The target is a thioesterase from a Leptospiraceae bacterium: MIYYPVEVRFQDLDAFGHVNNAIFLTYCEQARVRYYDSLFPLKSALDFPFLLVHAELDYKKPVTILDQVEVGIGVGRIGGASWDFHYEVRNQKDGFIHCSARTVQAYWDHEKQSTAPIRADLRSALEKGIFKGK

The starting binder is an antibody Fv: VH: QVQLVQSGAEVKKPGSSVKVSCKASGGSSFVDFSSWVRQAPGQGLEWMGRIGTDSGNTNYAQKFQGRVTITADKSTSTAYMELSSLRSEDTAVYYCARDQILFLGGLLYFYMDVWGQGTAVTVSS VL: DIQMTQSPSSLSASVGDRVTITCRASQSILNYLSWYQQKPGKAPKLLIYAASRLQSGVPSRFSGSGSGTDFTLTITSLQPEDFATYYCQQTLEEPLTFGQGTKVEIK

Predicted starting complex, target first:
């Protein structure tokens, strides 16, 4: 997995001082953009070709404003037009996993306004990034 | 609260270079993407370029291509913009800004939510 | 490059007035537009992103509308602290160009 630091913001917190459960998906979204940016240019907002079609999360331990966390992202199964990402929101201090997640993305062709087969250069990059944990 | 603190004002001669720093601090001291914008005296805002701080990948406005270099040091939470071959028309206030990301209806948006205080650069012969 | 044209270049208004500033893109930018407020000697402050979404901490008297090429910033009850210059910016594709600005003066 590749790990990216997470900004926990005061506005991310619920009334108990814990990161709202839905905000973990925001951390995963940020990781997808940073992953893509590491591989390909983002000169237009429409250059980002990931359409989210499915998400699953396991909430293991609340995150507070005092925690320093990071999100790990790794590639799972790769299909013709879609693929899995796996995520871990982990504590930077002790490596404890606060949340684990899986998303399914489809390749989006913005000109056709539809899904399409994964672009060849993206497929090649995803294949090199396959995470074999668990 | 994230704050962006820039280096102090500079006076430069034509043909020289300037390097402006932008340090993120407070709250979570974290900046994913950073843009640089300048403003000449009495003029509007002009976008110069952007860096992905994790990747180091940069994109520059064509006007500055070949003269501007944007870098980042994640260990110090600091971004830098260097402008070379300075001319009098480069006299401006130079701002750094944090680019936040957001998805709406599956579309990616960037927006500059936090700005540095600005660095005045004067180029005079 | 996408050109952003603001109108008017300046205006004067009284406290309590409704103020409207327009911004036109040279080509469609969908809703990829931000609005900023800048006071003299200060950095710009984000007011609106994605054409119509209000930034946290910005008063509700500010609103944005439009899509495609034509956009509007509205202040529904002008306050003394709203004296500033306002900029639009397209955020669709680089270079992320700004409008030339609209100076709002309080009578």
């Amino acid at each position: 997995m590749i790990y990216y630091p997470v900004e926990v913001r005061f506005q991310d917190l619920d009334a108990f001082g814990h990161v709202n459960n839905a905000i973990f998906l925001t951390y995963c979204e940020q990781a997808r953009v940073r992953y893509y940016d590491s591989l390909f240019p983002l000169k237009s907002a429409l250059d980002f070709p990931f359409l989210l079609v499915h998400a699953e999360l396991d909430y293991k331990k609340p995150v507070t404003i005092l925690d320093q966390v990071e999100v790990g992202i790794g590639v799972g199964r790769i299909g013709g037009a879609s693929w899995d990402f796996h995520y871990e929101v982990r504590n930077q201090k002790d490596g404890f996993i606060h949340c684990s997640a899986r998303t399914v993305q489809a390749y989006w062709d913005h000109e056709k306004q539809s899904t399409a087969p994964i672009r060849a250069d993206l497929r090649s990059a995803l294949e090199k990034g396959i995470f074999k944990g668990k | 609260q994230v704050q962006l603190v820039q280096s102090g004002a500079e006076v430069k001669k034509p043909g020289s270079s300037v390097k402006v720093s932008c340090k993120a601090s407070g709250g979570s001291s974290f900046v994913d993407f950073s843009s640089w914008v300048r403003q000449a005296p009495g003029q509007g805002l002009e976008w110069m370029g952007r860096i992905g701080t994790d990747s180091g990948n940069t994109n520059y406005a064509q006007k500055f291509q070949g003269r501007v270099t944007i870098t980042a040091d994640k260990s110090t939470s600091t971004a830098y913009m260097e402008l070379s071959s300075l001319r009098s028309e480069d006299t401006a206030v130079y701002y750094c800004a944090r680019d936040q990301i957001l998805f709406l209806g599956g579309l990616l948006y960037f927006y500059m939510d936090v700005w540095g205080q600005g660095t005045a650069v004067t180029v005079s012969s | 490059d996408i050109q952003m044209t603001q109108s008017p270049s300046s205006l004067s208004a009284s406290v309590g007035d409704r103020v409207t500033i327009t911004c036109r893109a040279s080509q469609s930018i969908l809703n990829y537009l931000s609005w900023y407020q800048q006071k003299p000697g200060k950095a710009p402050k984000l007011l609106i992103y994605a054409a119509s979404r209000l930034q946290s901490g910005v008063p509700s008297r500010f609103s944005g509308s439009g899509s495609g090429t034509d956009f509007t910033l509205t202040i529904t009850s002008l306050q003394p602290e709203d004296f500033a210059t306002y900029y639009c910016q397209q955020t669709l594709e680089e270079p992320l160009t700004f409008g030339q600005g609209t100076k709002v003066e309080i009578k």

Numbering runs sequentially along each chain. Binder residues are marked VH or VL, and unmarked residues are the target's. All structures are computed, as is every verdict on whether binding rises, falls or holds.

The site centers on a helix carrying E29, V33, R34 and D37. On one side, the first two VH loops reach the stretch from Y4 to E7. On the other, VL meets K43 through L46, while CDR-H3 lies against the hydrophobic pair V33 and F48.

## Step 1: VH 32 and 100

Predicted affinity increases over the starting design following VH D32→P + VH Q100→Y. In CDR-H1, proline keeps the packing against R34 but gives up the salt bridge. In CDR-H3, glutamine only grazed E7 and R9, whereas tyrosine packs against R9 and hydrogen-bonds to R9 and Q30. A ring with a polar tip plausibly suits this spot, and proline may stiffen its loop. The pair becomes the current lead.

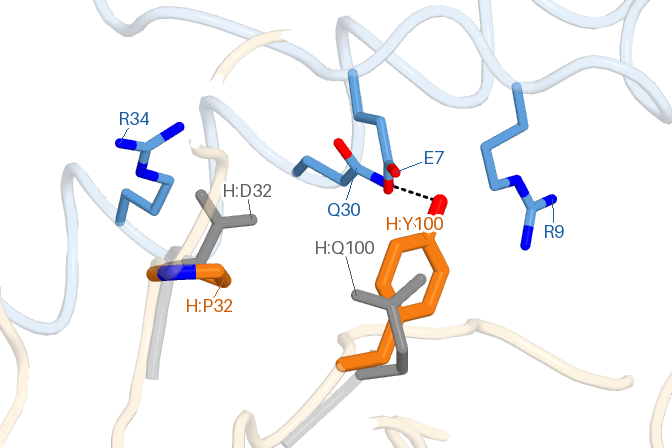
VH Q100→Y and VH D32→P near E7, R9, Q30 and R34, with old side chains gray, new ones orange and target residues blue. Here and below, any dashes link polar atoms that lie close in one sampled model; some don't hold up in repeat predictions, and the text doesn't count them.

## Step 2: VH 28 and VL 94

Relative to the current lead, VH S28→N + VL E94→Q makes the modelled interaction stronger. Asparagine in CDR-H1 keeps serine's hydrogen bond to the V6 backbone. Glutamine in CDR-L3 keeps glutamate's backbone bond and packing with K43, though VH N59 slips off that lysine. The contacts offer no clear explanation for the gain. Both changes carry forward.

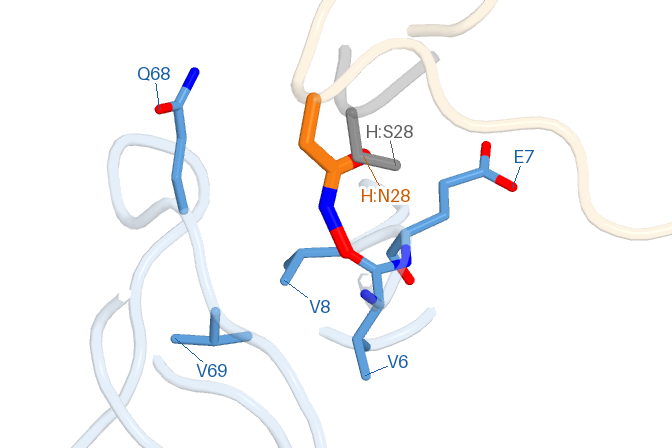
VH S28→N beside V6, E7, V8, Q68 and V69.

## Step 3: VH 57 and 59

Per the model, binding moves downward after VH N57→L + VH N59→P. Leucine packs against P41 but cannot replace asparagine's hydrogen bond to the D37 backbone, and VH S55 loses its bond to D37 too. Position 59 goes from faint contact to nothing steady. This part of CDR-H2 seems to need polar groups, and the lead stays.

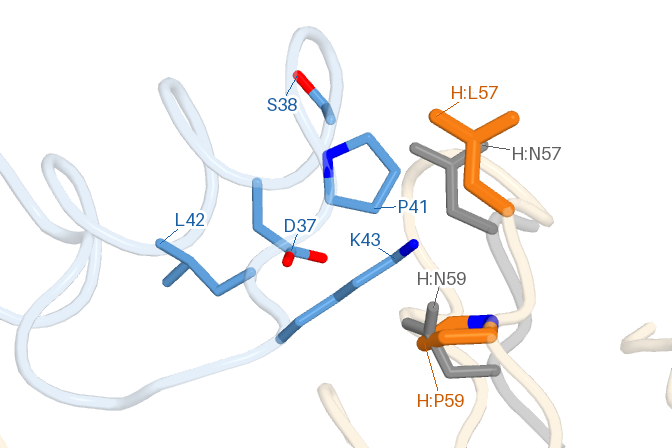
VH N57→L and VH N59→P near D37, S38, P41, L42 and K43.

## Step 4: VH 100 and 108

Should VH Y100→R + VH L108→R be adopted, the target is expected to be held much more weakly. Arginine 100 on VH gains a salt bridge to E7, but replaces tyrosine's hydrogen bonds with a like charge near R9. At VH 108, arginine still reaches F48 but loses V33, and VH F103 comes off F48. Repulsion and a charge in the hydrophobic patch could both contribute. Neither change is kept.

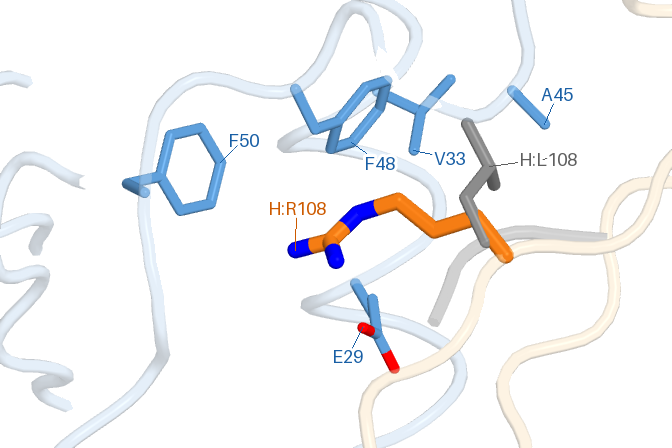
VH L108→R among E29, V33, A45, F48 and F50.

## Step 5: VH 101 and VL 93

What VH I101→P + VL E93→S produces is essentially unaltered predicted binding. Proline retains isoleucine's backbone bond to Q30 and its packing on V33, but no longer packs against Q30. Serine only brushes S44, where glutamate rested. VH R50 gains a bond to the L42 backbone, while VH N28 loses V6 and VH Y100 loses R9. These shifts may cancel, and the lead stands.

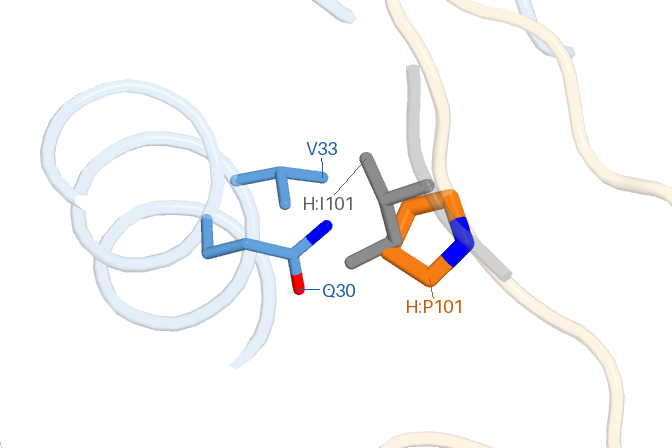
VH I101→P next to Q30 and V33.

## Step 6: VH 52 and 103

VH G52→N + VH F103→Y yields a binder computed to be about equivalent to the current lead. Where glycine hardly reached D37, asparagine hydrogen-bonds to D37 and S38, but VH S55 and VH N57 lose their bonds to D37. Tyrosine keeps E29 and F48, trading V33 for a bond to the F50 backbone. The new bonds appear to replace existing contacts more than add to them, and the lead is unchanged.

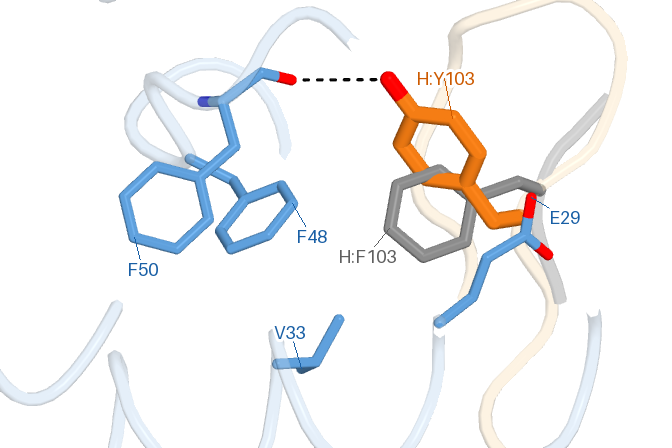
VH F103→Y among E29, V33, F48 and F50.

## Step 7: VH 30 and 103

Predicted affinity decreases following VH F30→G + VH F103→K. Glycine gives up the ring's packing on P5 and R34. Lysine touches E29 and bonds to the F50 backbone, but abandons V33 and F48. Tyrosine made that same bond while keeping F48, so the lost hydrophobic contact is a plausible cost, as is the missing side chain at VH 30. The pair is dropped.

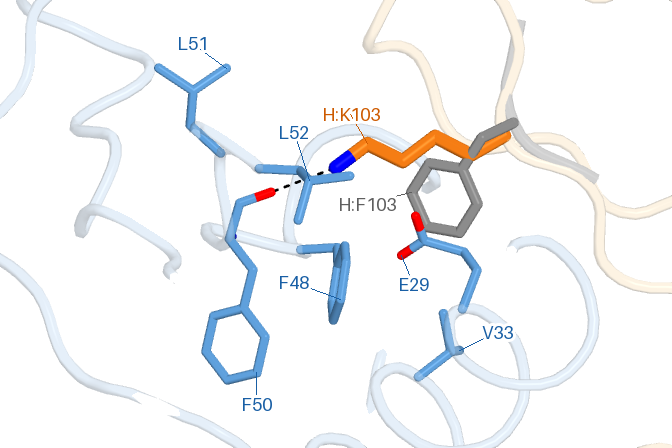
VH F103→K with E29, V33, F48, F50, L51 and L52.

## Step 8: VH 30 and VL 93

Against the current lead, VH F30→D + VL E93→T makes the modelled interaction neither stronger nor weaker. Aspartate still packs on P5 and meets R34 through a salt bridge in place of ring packing. Threonine rests on S44 as glutamate did. VH 30 apparently need not be aromatic, nor VL 93 charged, but the lead stays.

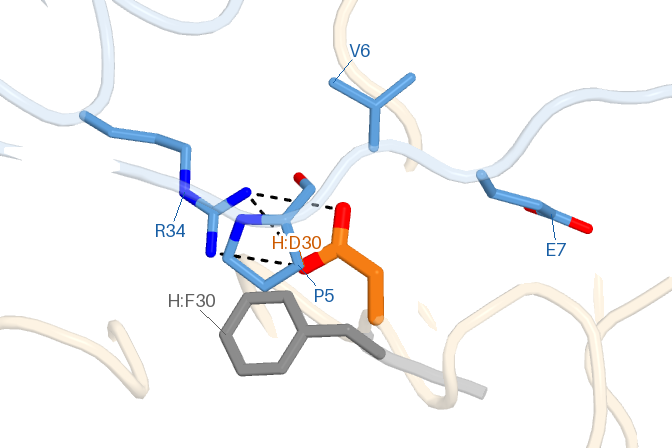
VH F30→D beside P5, V6, E7 and R34.

## Step 9: VH 33 and 55

In the model, VH F33→L + VH S55→R moves binding downward. Phenylalanine lay against V33 and D37, while leucine scarcely reaches D37. Arginine might seem a natural partner for that aspartate, yet it only packs on S38 and loses serine's hydrogen bond. VH N57 picks up a bond to D37, seemingly too little to compensate. Neither change is adopted.

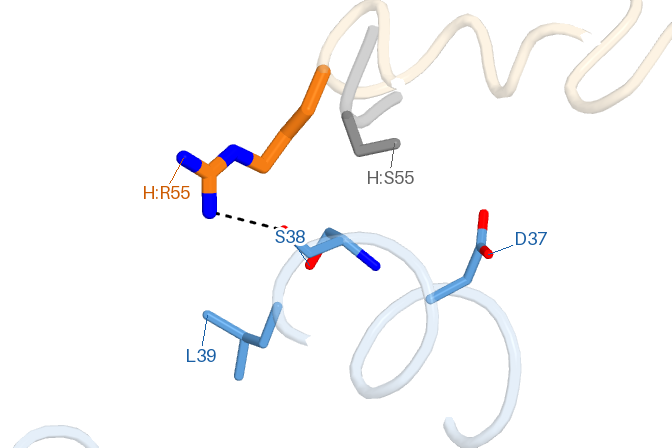
VH S55→R near D37, S38 and L39.

## Step 10: VH 98 and VL 30

With VH R98→E + VL L30→V, the target is expected to be held about equally tightly. This is surprising, since a salt bridge to E7 becomes a like-charge encounter and VH Y100 loses its bond to R9. A new salt bridge from VH D113 to R9 may offset that. In CDR-L1, valine gives up only a glancing contact with L46. The lead holds.

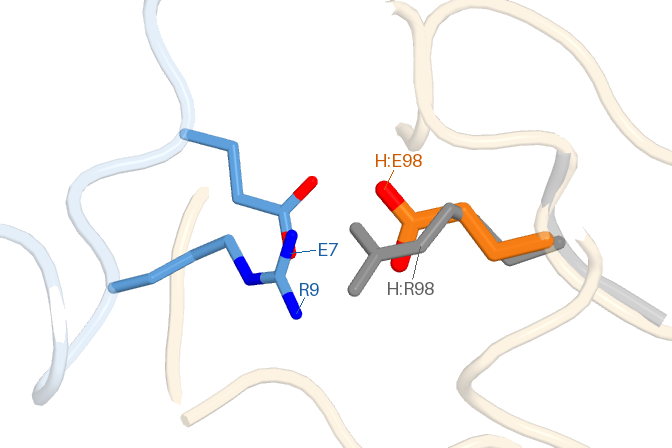
VH R98→E near E7 and R9.

## Step 11: VH 30 and 101

VH F30→V + VH I101→P produces tighter predicted binding. Valine leaves R34 and settles along P5, V6 and E7, while proline keeps the Q30 backbone bond and the V33 contact. VH N28 gains packing on Q68, VH R50 bonds to the L42 backbone, and VH Y100 swaps its Q30 hydrogen bond for packing.

The same proline was part of a tie in step 5, which hints that valine's compact fit matters, though neither change is tested alone. Together they form the new lead.

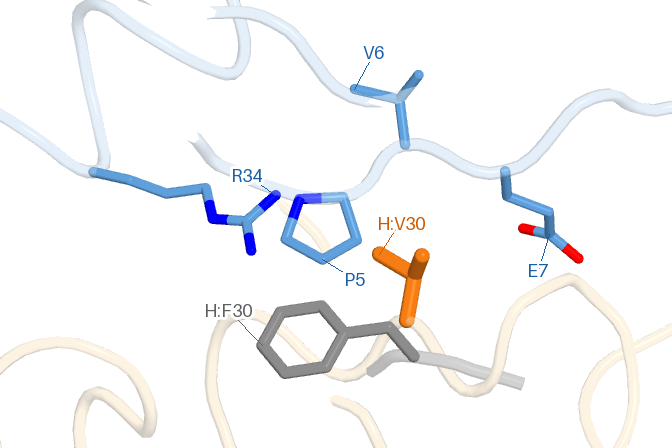
VH F30→V beside P5, V6, E7 and R34.

## Step 12: VH 57 and 101

VH N57→V + VH P101→L, applied to this lead, yields a looser binder in the model. Leucine keeps proline's contacts and adds packing on Q30. Valine repeats the pattern of step 3: it touches P41, while the bonds from VH 55 and VH 57 to D37 disappear. That repetition makes VH 57 the likelier cause. The lead stays.

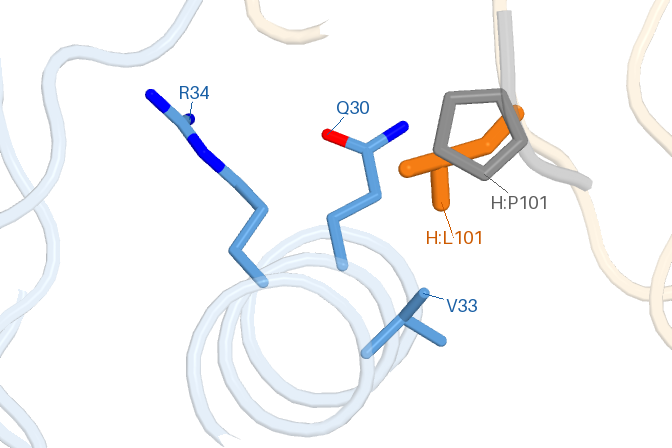
VH P101→L next to Q30, V33 and R34.

## Step 13: VH 108 and VL 94

Computed affinity decreases following VH L108→M + VL Q94→Y. Methionine keeps V33 and F48 and also reaches A45. Tyrosine preserves the K43 contacts but loses the hydrogen bond that glutamine makes to the L42 backbone in this lead. VH N59 gains a bond there, so the contacts only partly explain the decline. The pair is set aside.

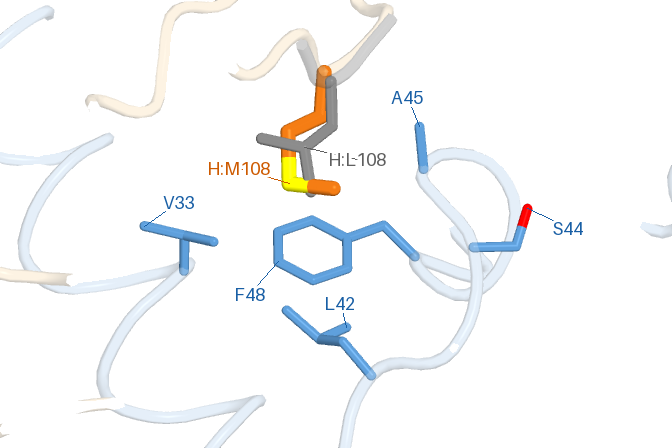
VH L108→M among V33, L42, S44, A45 and F48.

## Step 14: VH 54 and 108

Relative to the current lead, VH D54→K + VH L108→I makes the predicted interaction weaker. Lysine stays on Y4 and bonds to the Y3 backbone, but forfeits the salt bridge to R34. Isoleucine, like methionine, keeps V33 and F48 and adds A45. The charge reversal is the obvious suspect, although a poorer fit at VH 108 is also possible. Neither is kept.

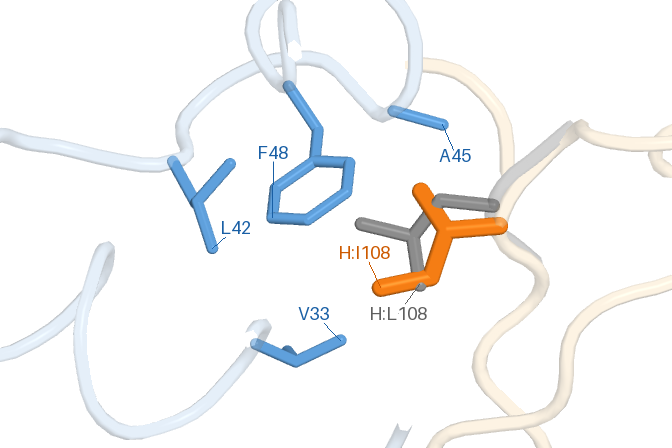
VH L108→I among V33, L42, A45 and F48.

## Step 15: VH 52 and 110

Modelled binding moves downward after VH G52→H + VH F110→Y. Histidine fills the space beside glycine, packing on R34, D37 and S38 and bonding to the R34 backbone. However, VH S55 loses its D37 bond and VH N28 loses Q68 and V69. VH 110 stays peripheral with either ring. Histidine may crowd its neighbors without replacing the D37 bond as asparagine did. The lead is unchanged.

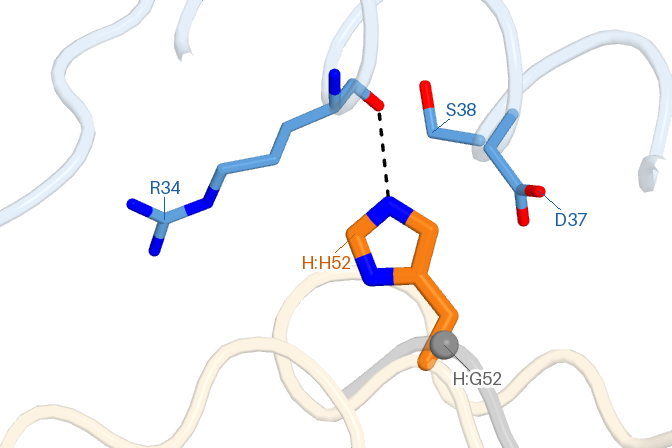
VH G52→H against R34, D37 and S38.

## Step 16: VH 32 and VL 92

Should VH P32→W + VL L92→I be adopted, the predicted hold on the target is weaker. Tryptophan extends beyond R34 to E7 and Q30, but VH P101 loses its backbone bond to Q30 and VH N28 leaves Q68. Isoleucine preserves leucine's contacts with S44, A45 and L46. The bulky ring may be displacing nearby loops, and the pair is dropped.

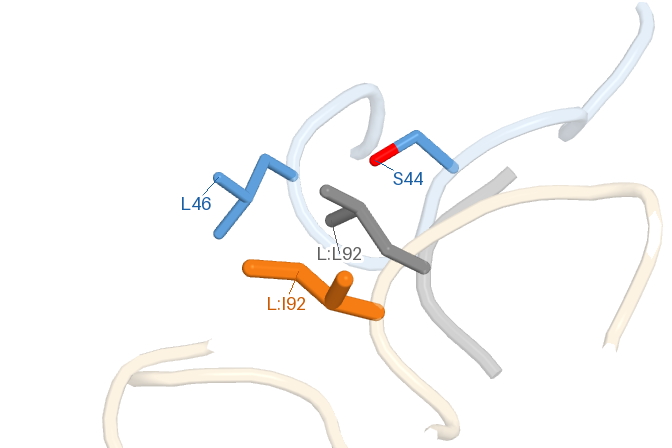
VL L92→I beside S44 and L46.

## The resulting design

The best design is the lead from step 11, with VH S28→N + VH F30→V + VH D32→P + VH Q100→Y + VH I101→P + VL E94→Q. It is predicted to bind far better than the start, with a confidently modelled interface.

Its sequence is: VH: QVQLVQSGAEVKKPGSSVKVSCKASGGNSVVPFSSWVRQAPGQGLEWMGRIGTDSGNTNYAQKFQGRVTITADKSTSTAYMELSSLRSEDTAVYYCARDYPLFLGGLLYFYMDVWGQGTAVTVSS VL: DIQMTQSPSSLSASVGDRVTITCRASQSILNYLSWYQQKPGKAPKLLIYAASRLQSGVPSRFSGSGSGTDFTLTITSLQPEDFATYYCQQTLEQPLTFGQGTKVEIK

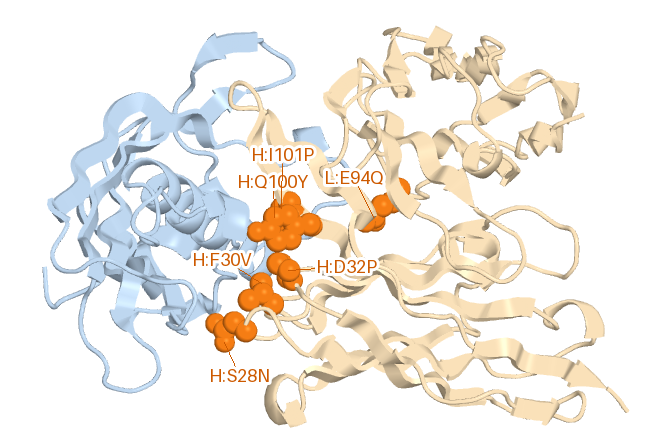
The final complex, with the target pale blue, the binder pale orange and side chains that differ from the start as orange spheres.

## What this target wants

Changes came in pairs, so preferences at single positions are inferences. The predictions favor hydrophobic cover over V33 and F48, with an aromatic ring at VH 103 and leucine at VH 108. Nearby, they favor tyrosine at VH 100 against Q30 and proline at VH 101 against V33. In CDR-H1, they favor compact residues at VH 28, 30 and 32 (asparagine, valine and proline), with phenylalanine retained at VH 33.

Around R34 and D37, the favored partners are small and polar: aspartate at VH 54, and serine and asparagine at VH 55 and 57. VL 92 and 94 hold K43 through A45 largely by backbone bonds, with glutamine favored at VL 94. VL 93 appears tolerant, and the salt bridge from VH R98 to E7 appears replaceable.

The predictions argue against positive charges in the hydrophobic patch or near R9 and R34, hydrophobic residues at VH 57, and bulky rings at VH 32 or 52. An added contact is a poor guide when it costs the neighbors theirs.